# Mutating a nanobody against a Tritrichomonadida bromodomain protein

Target, a bromodomain-containing protein from Tritrichomonadida (possibly a single domain): MLSEFDKTWCQKLLTELNKMPITMPFRQPVDPIRDSAPNYLEVIKTPMDLSTMKKKLLGDEYQTVESFIDDIKLICDNAKLFNGPNSMYALICDDIMNEVQKQYCEKAESADQEWFRSLNRAIAELQEHMRSAPADVSLSFKDAPMPDLSKLSEDQIIQIESELGGGTIDTLEKKWMFLNESVRKKIMEISQ

Starting nanobody: QVQLVESGGGLVQPGGSLRLSCAASGFIIRDSFMSWVRQAPGEGFEWVSSILGDYRITDGDSAKGRFTTSRDDAKNTLYLQMSNLQPEDTGVYYCATVRLYPGRFTFDSWGQGTQVTVSS

Computed backbone of the complex, before any changes:
Amino acid sequence: MLSEFDKTWCQKLLTELNKMPITMPFRQPVDPIRDSAPNYLEVIKTPMDLSTMKKKLLGDEYQTVESFIDDIKLICDNAKLFNGPNSMYALICDDIMNEVQKQYCEKAESADQEWFRSLNRAIAELQEHMRSAPADVSLSFKDAPMPDLSKLSEDQIIQIESELGGGTIDTLEKKWMFLNESVRKKIMEISQ
Amino acid sequence: QVQLVESGGGLVQPGGSLRLSCAASGFIIRDSFMSWVRQAPGEGFEWVSSILGDYRITDGDSAKGRFTTSRDDAKNTLYLQMSNLQPEDTGVYYCATVRLYPGRFTFDSWGQGTQVTVSS
Repeated sequence: MLSEFDKTWCQKLLTELNKMPITMPFRQPVDPIRDSAPNYLEVIKTPMDLSTMKKKLLGDEYQTVESFIDDIKLICDNAKLFNGPNSMYALICDDIMNEVQKQYCEKAESADQEWFRSLNRAIAELQEHMRSAPADVSLSFKDAPMPDLSKLSEDQIIQIESELGGGTIDTLEKKWMFLNESVRKKIMEISQ
Repeated sequence: QVQLVESGGGLVQPGGSLRLSCAASGFIIRDSFMSWVRQAPGEGFEWVSSILGDYRITDGDSAKGRFTTSRDDAKNTLYLQMSNLQPEDTGVYYCATVRLYPGRFTFDSWGQGTQVTVSS
């Protein structure tokens, strides 16, 4: 039921959770005797832990990513119910759920989409690094922002594409920092 | 032998500040899950904050961003910086070690506590 991409994403998240120091109490099932919690199974009707989730994931027992995340929430809800809503465990669980929600919101829907998102992030980091270069190193990079392309007329687009020498306007953002200074200046003038 | 000694409590007016110290001996506090716990007169124990390595958590409802926990590893000492103190913060403040079990925790070693009194 989970795609290979989604199953891999879940495995990565579970591995990351197991590395967090604050998840140590949730990595194994509660044993009421060993853990001095004799009424645990009377209070908690559906126990869950990270090791059980790993077995379920490897056994293809999750039909959706959301059902996998629901088991993480179940671990946290059980800890809050047993220890109280103002306990240290409740706050630890809030931090865990915030990280899980962050990663889920950042999750791509496919490997292709994830690749494009990663590429765009790397491009943005490169551009920021270039903007912070010392004055001696990148005089032309720091002071030549690309013009706003969203307001261009069709005639302006045609003129800009002629300056790109066979390139198209949609490639301009990727090419901008590598253009000759005179070409950038012409494009800026066309874009006014 | 494990020993925890709190200090720095006292009488303070509402809005005032205090810094509590907890000197530890017999173990390395950076390697332990350490907590501040308080007890108001006639009440049960209330967890305030914890620290493990570089990870910190503070009870946001009780402290409302007024308390900061820190540690000096060279002195093997835990600190609680309290600001904008209110009468409801009155109580005995303890430092304690925490043992984490799956599904629950315990406070294993305790200091004798230091009194904090906030009076109007």

The target offered a largely hydrophobic helical surface, including Pro21, Ile22, Tyr40, Phe82, Met88, Tyr89, Leu91 and Ile92, along with polar Asn83 and Asp95. Loops added residues such as Pro25, Val30, Asp35 and Ser36. The nanobody's CDR2 lay against target Pro21, Ile22 and Ile92, while CDR3 reached from Met88 and Tyr89 to the loops.

All structures and binding outcomes here were computed, and none was measured. Numbering is sequential along each chain and follows no antibody scheme. Every mutation was in the nanobody, and each mutant was compared with the baseline, the best design up to that point.

## Tyr55 in CDR2 and the CDR3 loop

The first mutant combined Tyr55Leu and Arg104Val. Tyr55 had touched target Ile22 and hydrogen-bonded to Asp95, while Arg104 had bonded to the target backbone at Asp35 and Ser36 and, through its own backbone, to Tyr89. The modelled interface deteriorated, and no reliable pose emerged. Both replacements lack side-chain hydrogen-bond donors, so either could have been responsible.

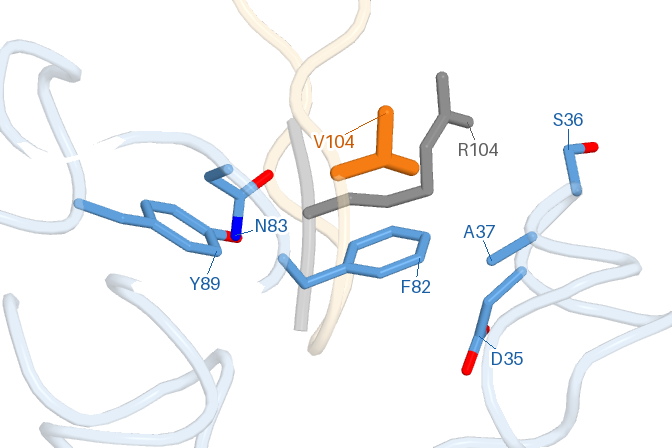
Arg104Val overlaid on the earlier pose near target Asp35, Ser36 and Tyr89, with the old side chain gray, the new one orange and target residues blue. Each close-up shows one of several predicted models, with close polar atoms joined by dashes; the text goes by what most predictions agree on, which may be fewer bonds.

Tyr55Phe alone kept the ring beside target Ile22 but removed the hydroxyl that reached Asp95. It was predicted to weaken binding, and the pose was uncertain. The hydroxyl may have helped anchor the starting design.

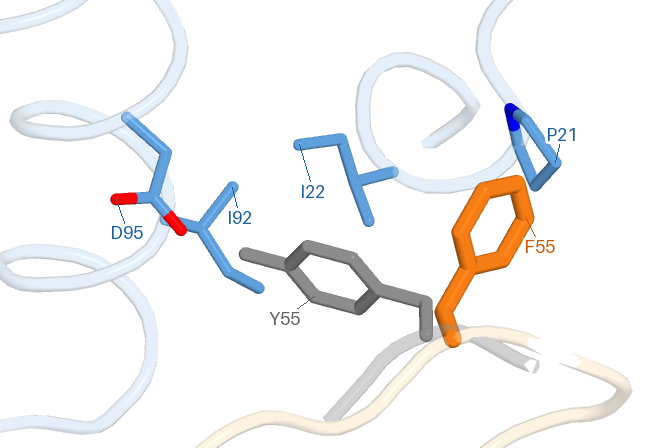
Tyr55Phe overlaid on the earlier pose, with target Ile22 and Asp95.

Gly103Arg and Phe105Trp enlarged two CDR3 residues. The glycine backbone had bonded to target Asn83, and the phenylalanine had rested on Met88 and Tyr89. The predicted effect was negative. Crowding was plausible, though the model could not place the nanobody reliably.

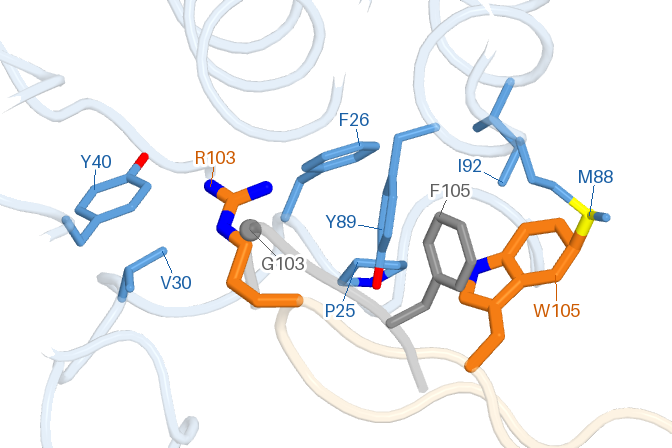
Gly103Arg and Phe105Trp, with target Val30, Tyr40, Met88 and Tyr89.

Ser50Met lengthened a CDR2 residue that only grazed target Met88, while Arg104Ile replaced the arginine bonded to the target's Asp35 and Ser36. The pair was predicted to be harmful and left the binding mode unclear. Isoleucine cannot supply arginine's side-chain bonds, but the methionine may also have mattered.

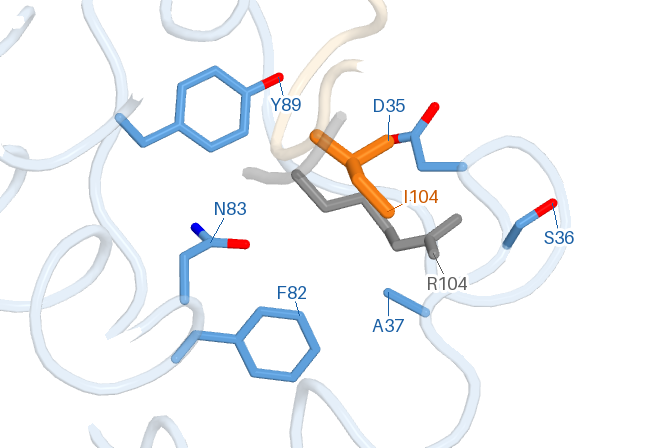
Arg104Ile, with target Asp35, Ser36 and Tyr89.

Leu100Ile moved the branch point of a side chain lying on target Pro25 and Tyr89, and Arg104Gln shortened and neutralized the loop-binding arginine. The modelled interface deteriorated, without a trustworthy pose. Glutamine may have lacked the reach, although Arg104 was never mutated alone.

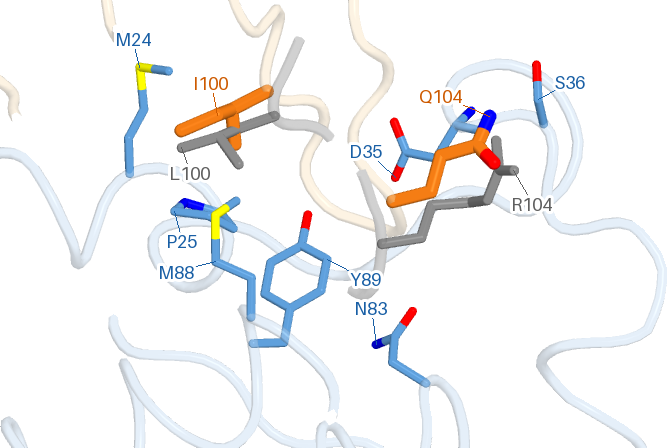
Arg104Gln and Leu100Ile, with target Pro25, Asp35, Ser36 and Tyr89.

Next came Tyr101Phe with Phe105Leu. Tyr101 had bonded to target Tyr89 through its backbone, and Phe105 had covered Met88 and Tyr89. Binding was predicted to weaken. With the pose in doubt, no contact explained why.

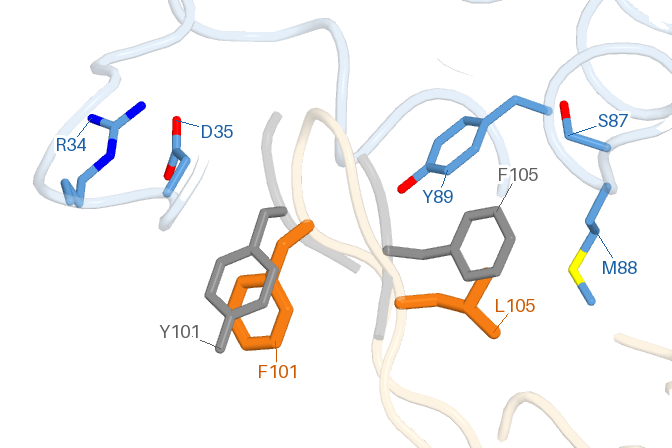
Phe105Leu and Tyr101Phe, with target Met88 and Tyr89.

Leu52Ile reshaped the CDR2 residue touching target Pro21, while Tyr55Phe again removed the hydroxyl bonded to Asp95. The combination was predicted to be roughly neutral, and the baseline stayed. Isoleucine might have offset the lost hydroxyl, but the pose was too uncertain to tell.

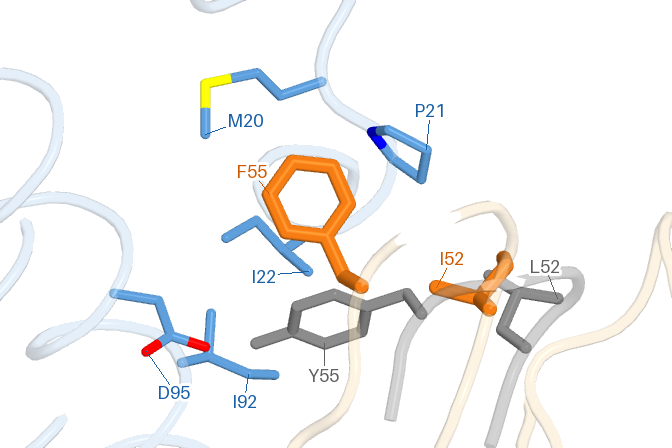
Tyr55Phe and Leu52Ile, with target Pro21, Ile22 and Asp95.

Gly103Lys put a long, charged side chain on the residue whose backbone met target Asn83. The predicted effect was negative, with no dependable placement. Lysine probably suited the mostly hydrophobic surroundings poorly.

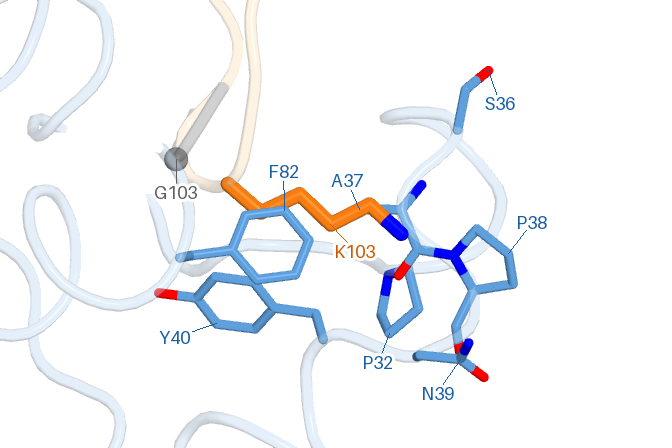
Gly103Lys overlaid on the earlier pose, with target Ala37, Tyr40 and Phe82.

Ser35Thr added a methyl to a CDR1 residue at the fringe of target Met88, and Tyr55Phe once more removed the donor to Asp95. This mutant was predicted to be harmful, and its pose was unresolved. The result resembled Tyr55Phe alone and said little about the threonine.

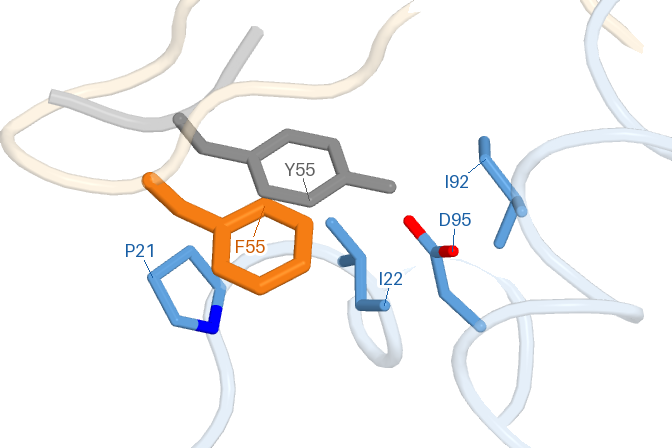
Tyr55Phe, with target Pro21, Ile22 and Asp95.

## Positions 57 and 103 and their neighbors

Ile57Trp was paired with Tyr101Phe. Ile57, in CDR2, had contacted target Met88 and Ile92, and Tyr101 had made its backbone bond to Tyr89. The pair was predicted to be harmless but no better, so it was not kept. Trp57 lay against target Ile22, Leu91 and Ile92 and took over the Asp95 bond from Tyr55, while Phe101 only brushed Pro25 and Tyr89. Gains and losses may have cancelled.

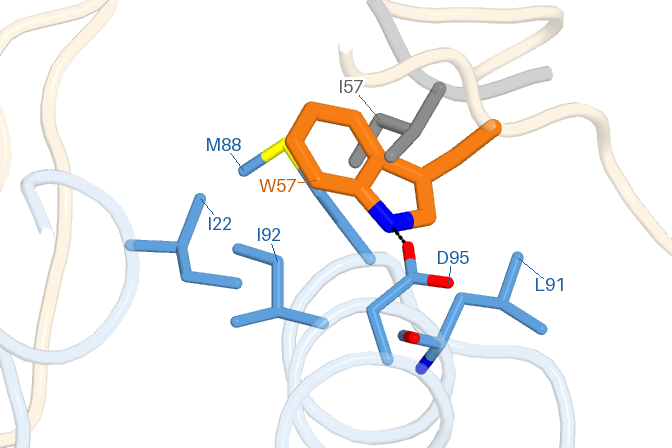
Ile57Trp, with target Ile22, Leu91, Ile92 and Asp95.

Leu52Asn made the contact with target Pro21 polar, and Gly103Phe added a ring to the glycine bonded to Asn83. The modelled interface deteriorated and gave no credible pose. Either lost hydrophobic contact or excess bulk could account for that.

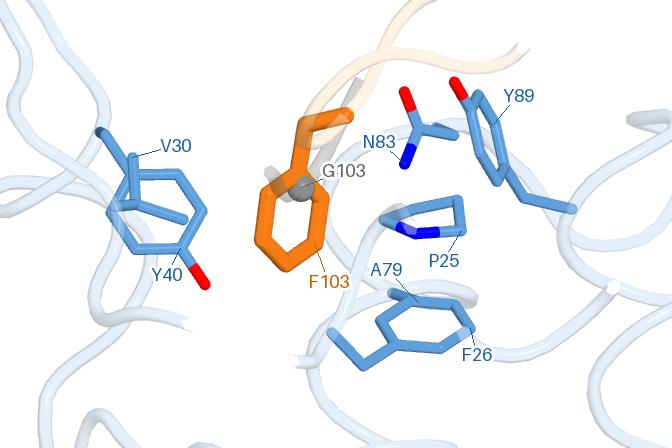
Gly103Phe, with target Val30, Tyr40, Asn83 and Tyr89.

Ile57Leu altered the contact with target Met88 and Ile92, and Gly103Val gave the glycine at Asn83 a short, branched side chain. Together they were predicted to strengthen binding and became the baseline. Leu57 kept target Ile92, while Val103 nestled against Val30, Asp35, Tyr40 and Phe82. Valine seemed to fill a hydrophobic hollow ill suited to arginine, lysine or phenylalanine, though its contribution was not isolated. The gain came even though Tyr55 lost its bond to target Asp95 and Pro102 lost contact with Val30.

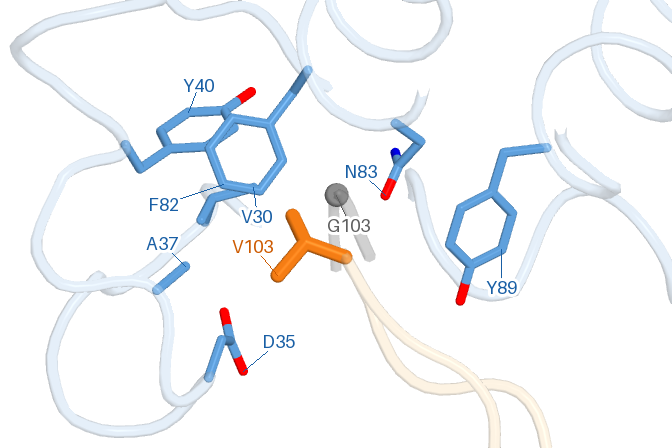
Gly103Val, with target Val30, Asp35, Tyr40 and Phe82.

Leu57Arg replaced the leucine resting on target Ile92 with a charged residue. Predicted binding hardly changed, and the leucine stayed. Arg57 found no consistent partner, suggesting that this contact contributed little.

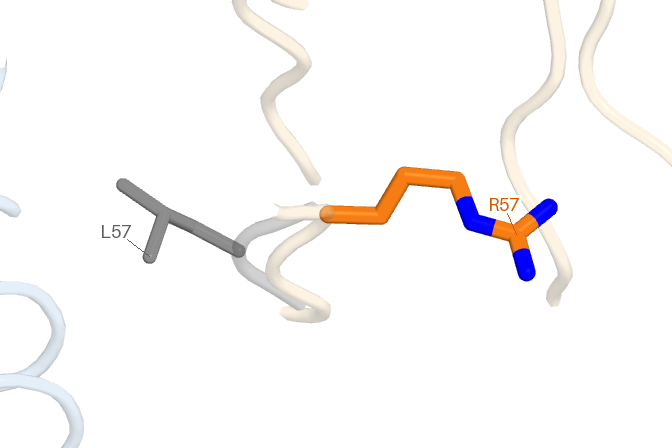
Leu57Arg with the old binder overlaid on the new pose, and no target residue near enough to be drawn.

## Around target Met88 and Tyr89

Phe105Pro exchanged the aromatic ring on target Met88 and Tyr89 for a compact ring that restricts the backbone. The modelled interface improved greatly, making this the new baseline. Pro105 kept both contacts, Val103 gained target Ala37 and a backbone bond to Asn83, and Tyr55 regained its bond to Asp95. The nanobody's Phe33 lost contact with target Met88. Proline may have held CDR3 in a favorable shape, which neither tryptophan nor leucine would enforce.

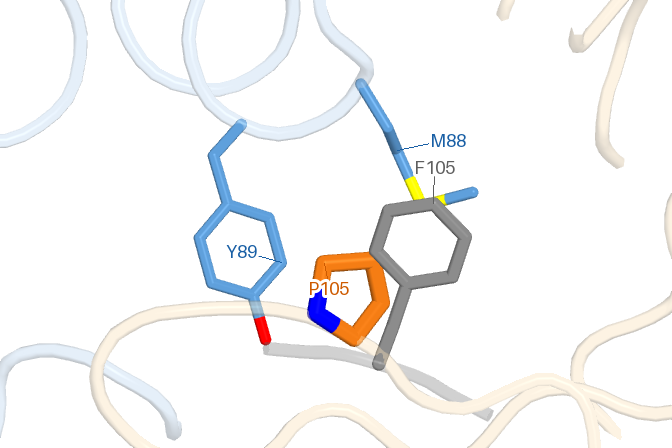
Phe105Pro, with target Met88 and Tyr89.

Ser50Tyr placed a large aromatic where serine had scarcely reached target Met88. It was predicted to be harmful and was dropped. Tyr50 touched target Ile22 and Ile92 and bonded to Asp95, but Tyr55 lost Asp95 and Leu57 lost Ile92. The new ring apparently displaced its neighbors' contacts at a net cost.

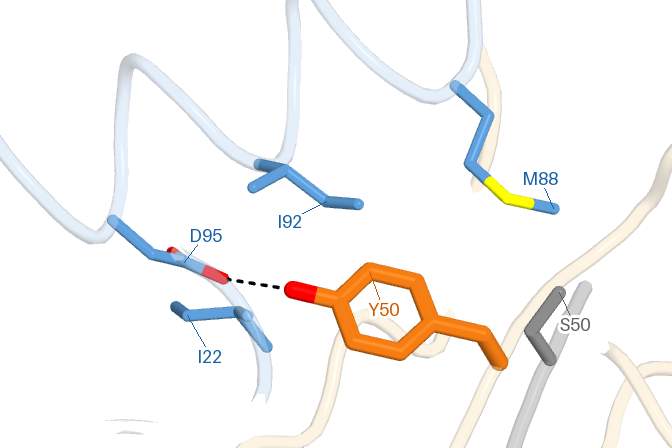
Ser50Tyr, with target Ile22, Ile92 and Asp95.

Val98Leu lengthened a CDR3 residue touching target Met88, and Tyr101Leu removed the ring from the residue bonded through its backbone to Tyr89. The predicted effect was positive, and both were carried forward. Both interactions survived, and Leu100 now also reached target Ile92. CDR3 may have settled more snugly, but neither mutation could be credited alone.

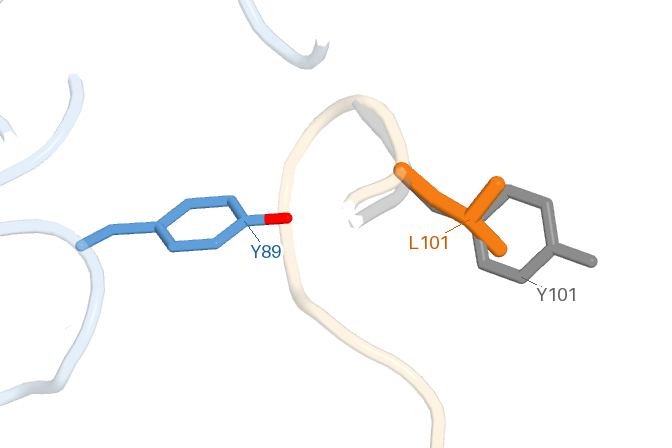
Tyr101Leu, with target Tyr89.

Thr106Arg and Phe107Tyr changed a CDR3 threonine with no regular target contact and a phenylalanine lying on target Met88. The modelled interface was about as good as before, so the baseline stood. Arg106 found no lasting partner and Tyr107 only skimmed Met88, so the added polar groups seemed to offer nothing.

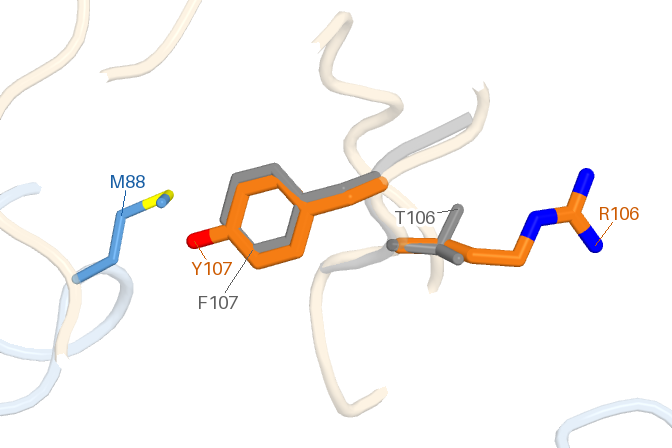
Phe107Tyr and Thr106Arg, with target Met88.

## What this target wants

The best design carried Ile57Leu, Val98Leu, Tyr101Leu, Gly103Val and Phe105Pro. Its modelled interface was confidently placed and far better than the starting one.

Final nanobody: QVQLVESGGGLVQPGGSLRLSCAASGFIIRDSFMSWVRQAPGEGFEWVSSILGDYRLTDGDSAKGRFTTSRDDAKNTLYLQMSNLQPEDTGVYYCATLRLLPVRPTFDSWGQGTQVTVSS

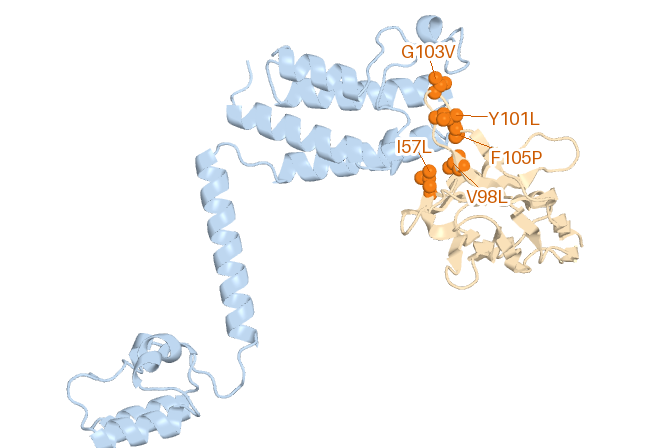
The final complex, with the target pale blue, the nanobody pale orange and side chains differing from the start as orange spheres.

The predictions favored a compact, hydrophobic CDR3. Proline at nanobody position 105, on target Met88 and Tyr89, was the clearest single gain. Position 103 suited a small branched residue against target Val30, Ala37, Tyr40 and Phe82. The nanobody's Trp47, Leu98 and Phe107 also covered target Met88, and Leu100 spanned Ile22, Pro25, Tyr89 and Ile92. In CDR2, Leu52 met target Pro21, while position 57 tolerated varied side chains.

Hydrogen bonds ran from the backbones of nanobody residues 101 and 103 to target Tyr89 and Asn83, and from framework Asp61 to target Asn86. The predictions also favored keeping Arg104 for the target's Ser36 backbone, although its replacements always came with another mutation. Tyr55 was worth retaining for target Asp95, even if that bond was not always required.

They argued against long charged or aromatic side chains at nanobody position 103, and against bulk at position 50, where new contacts came at the expense of existing ones.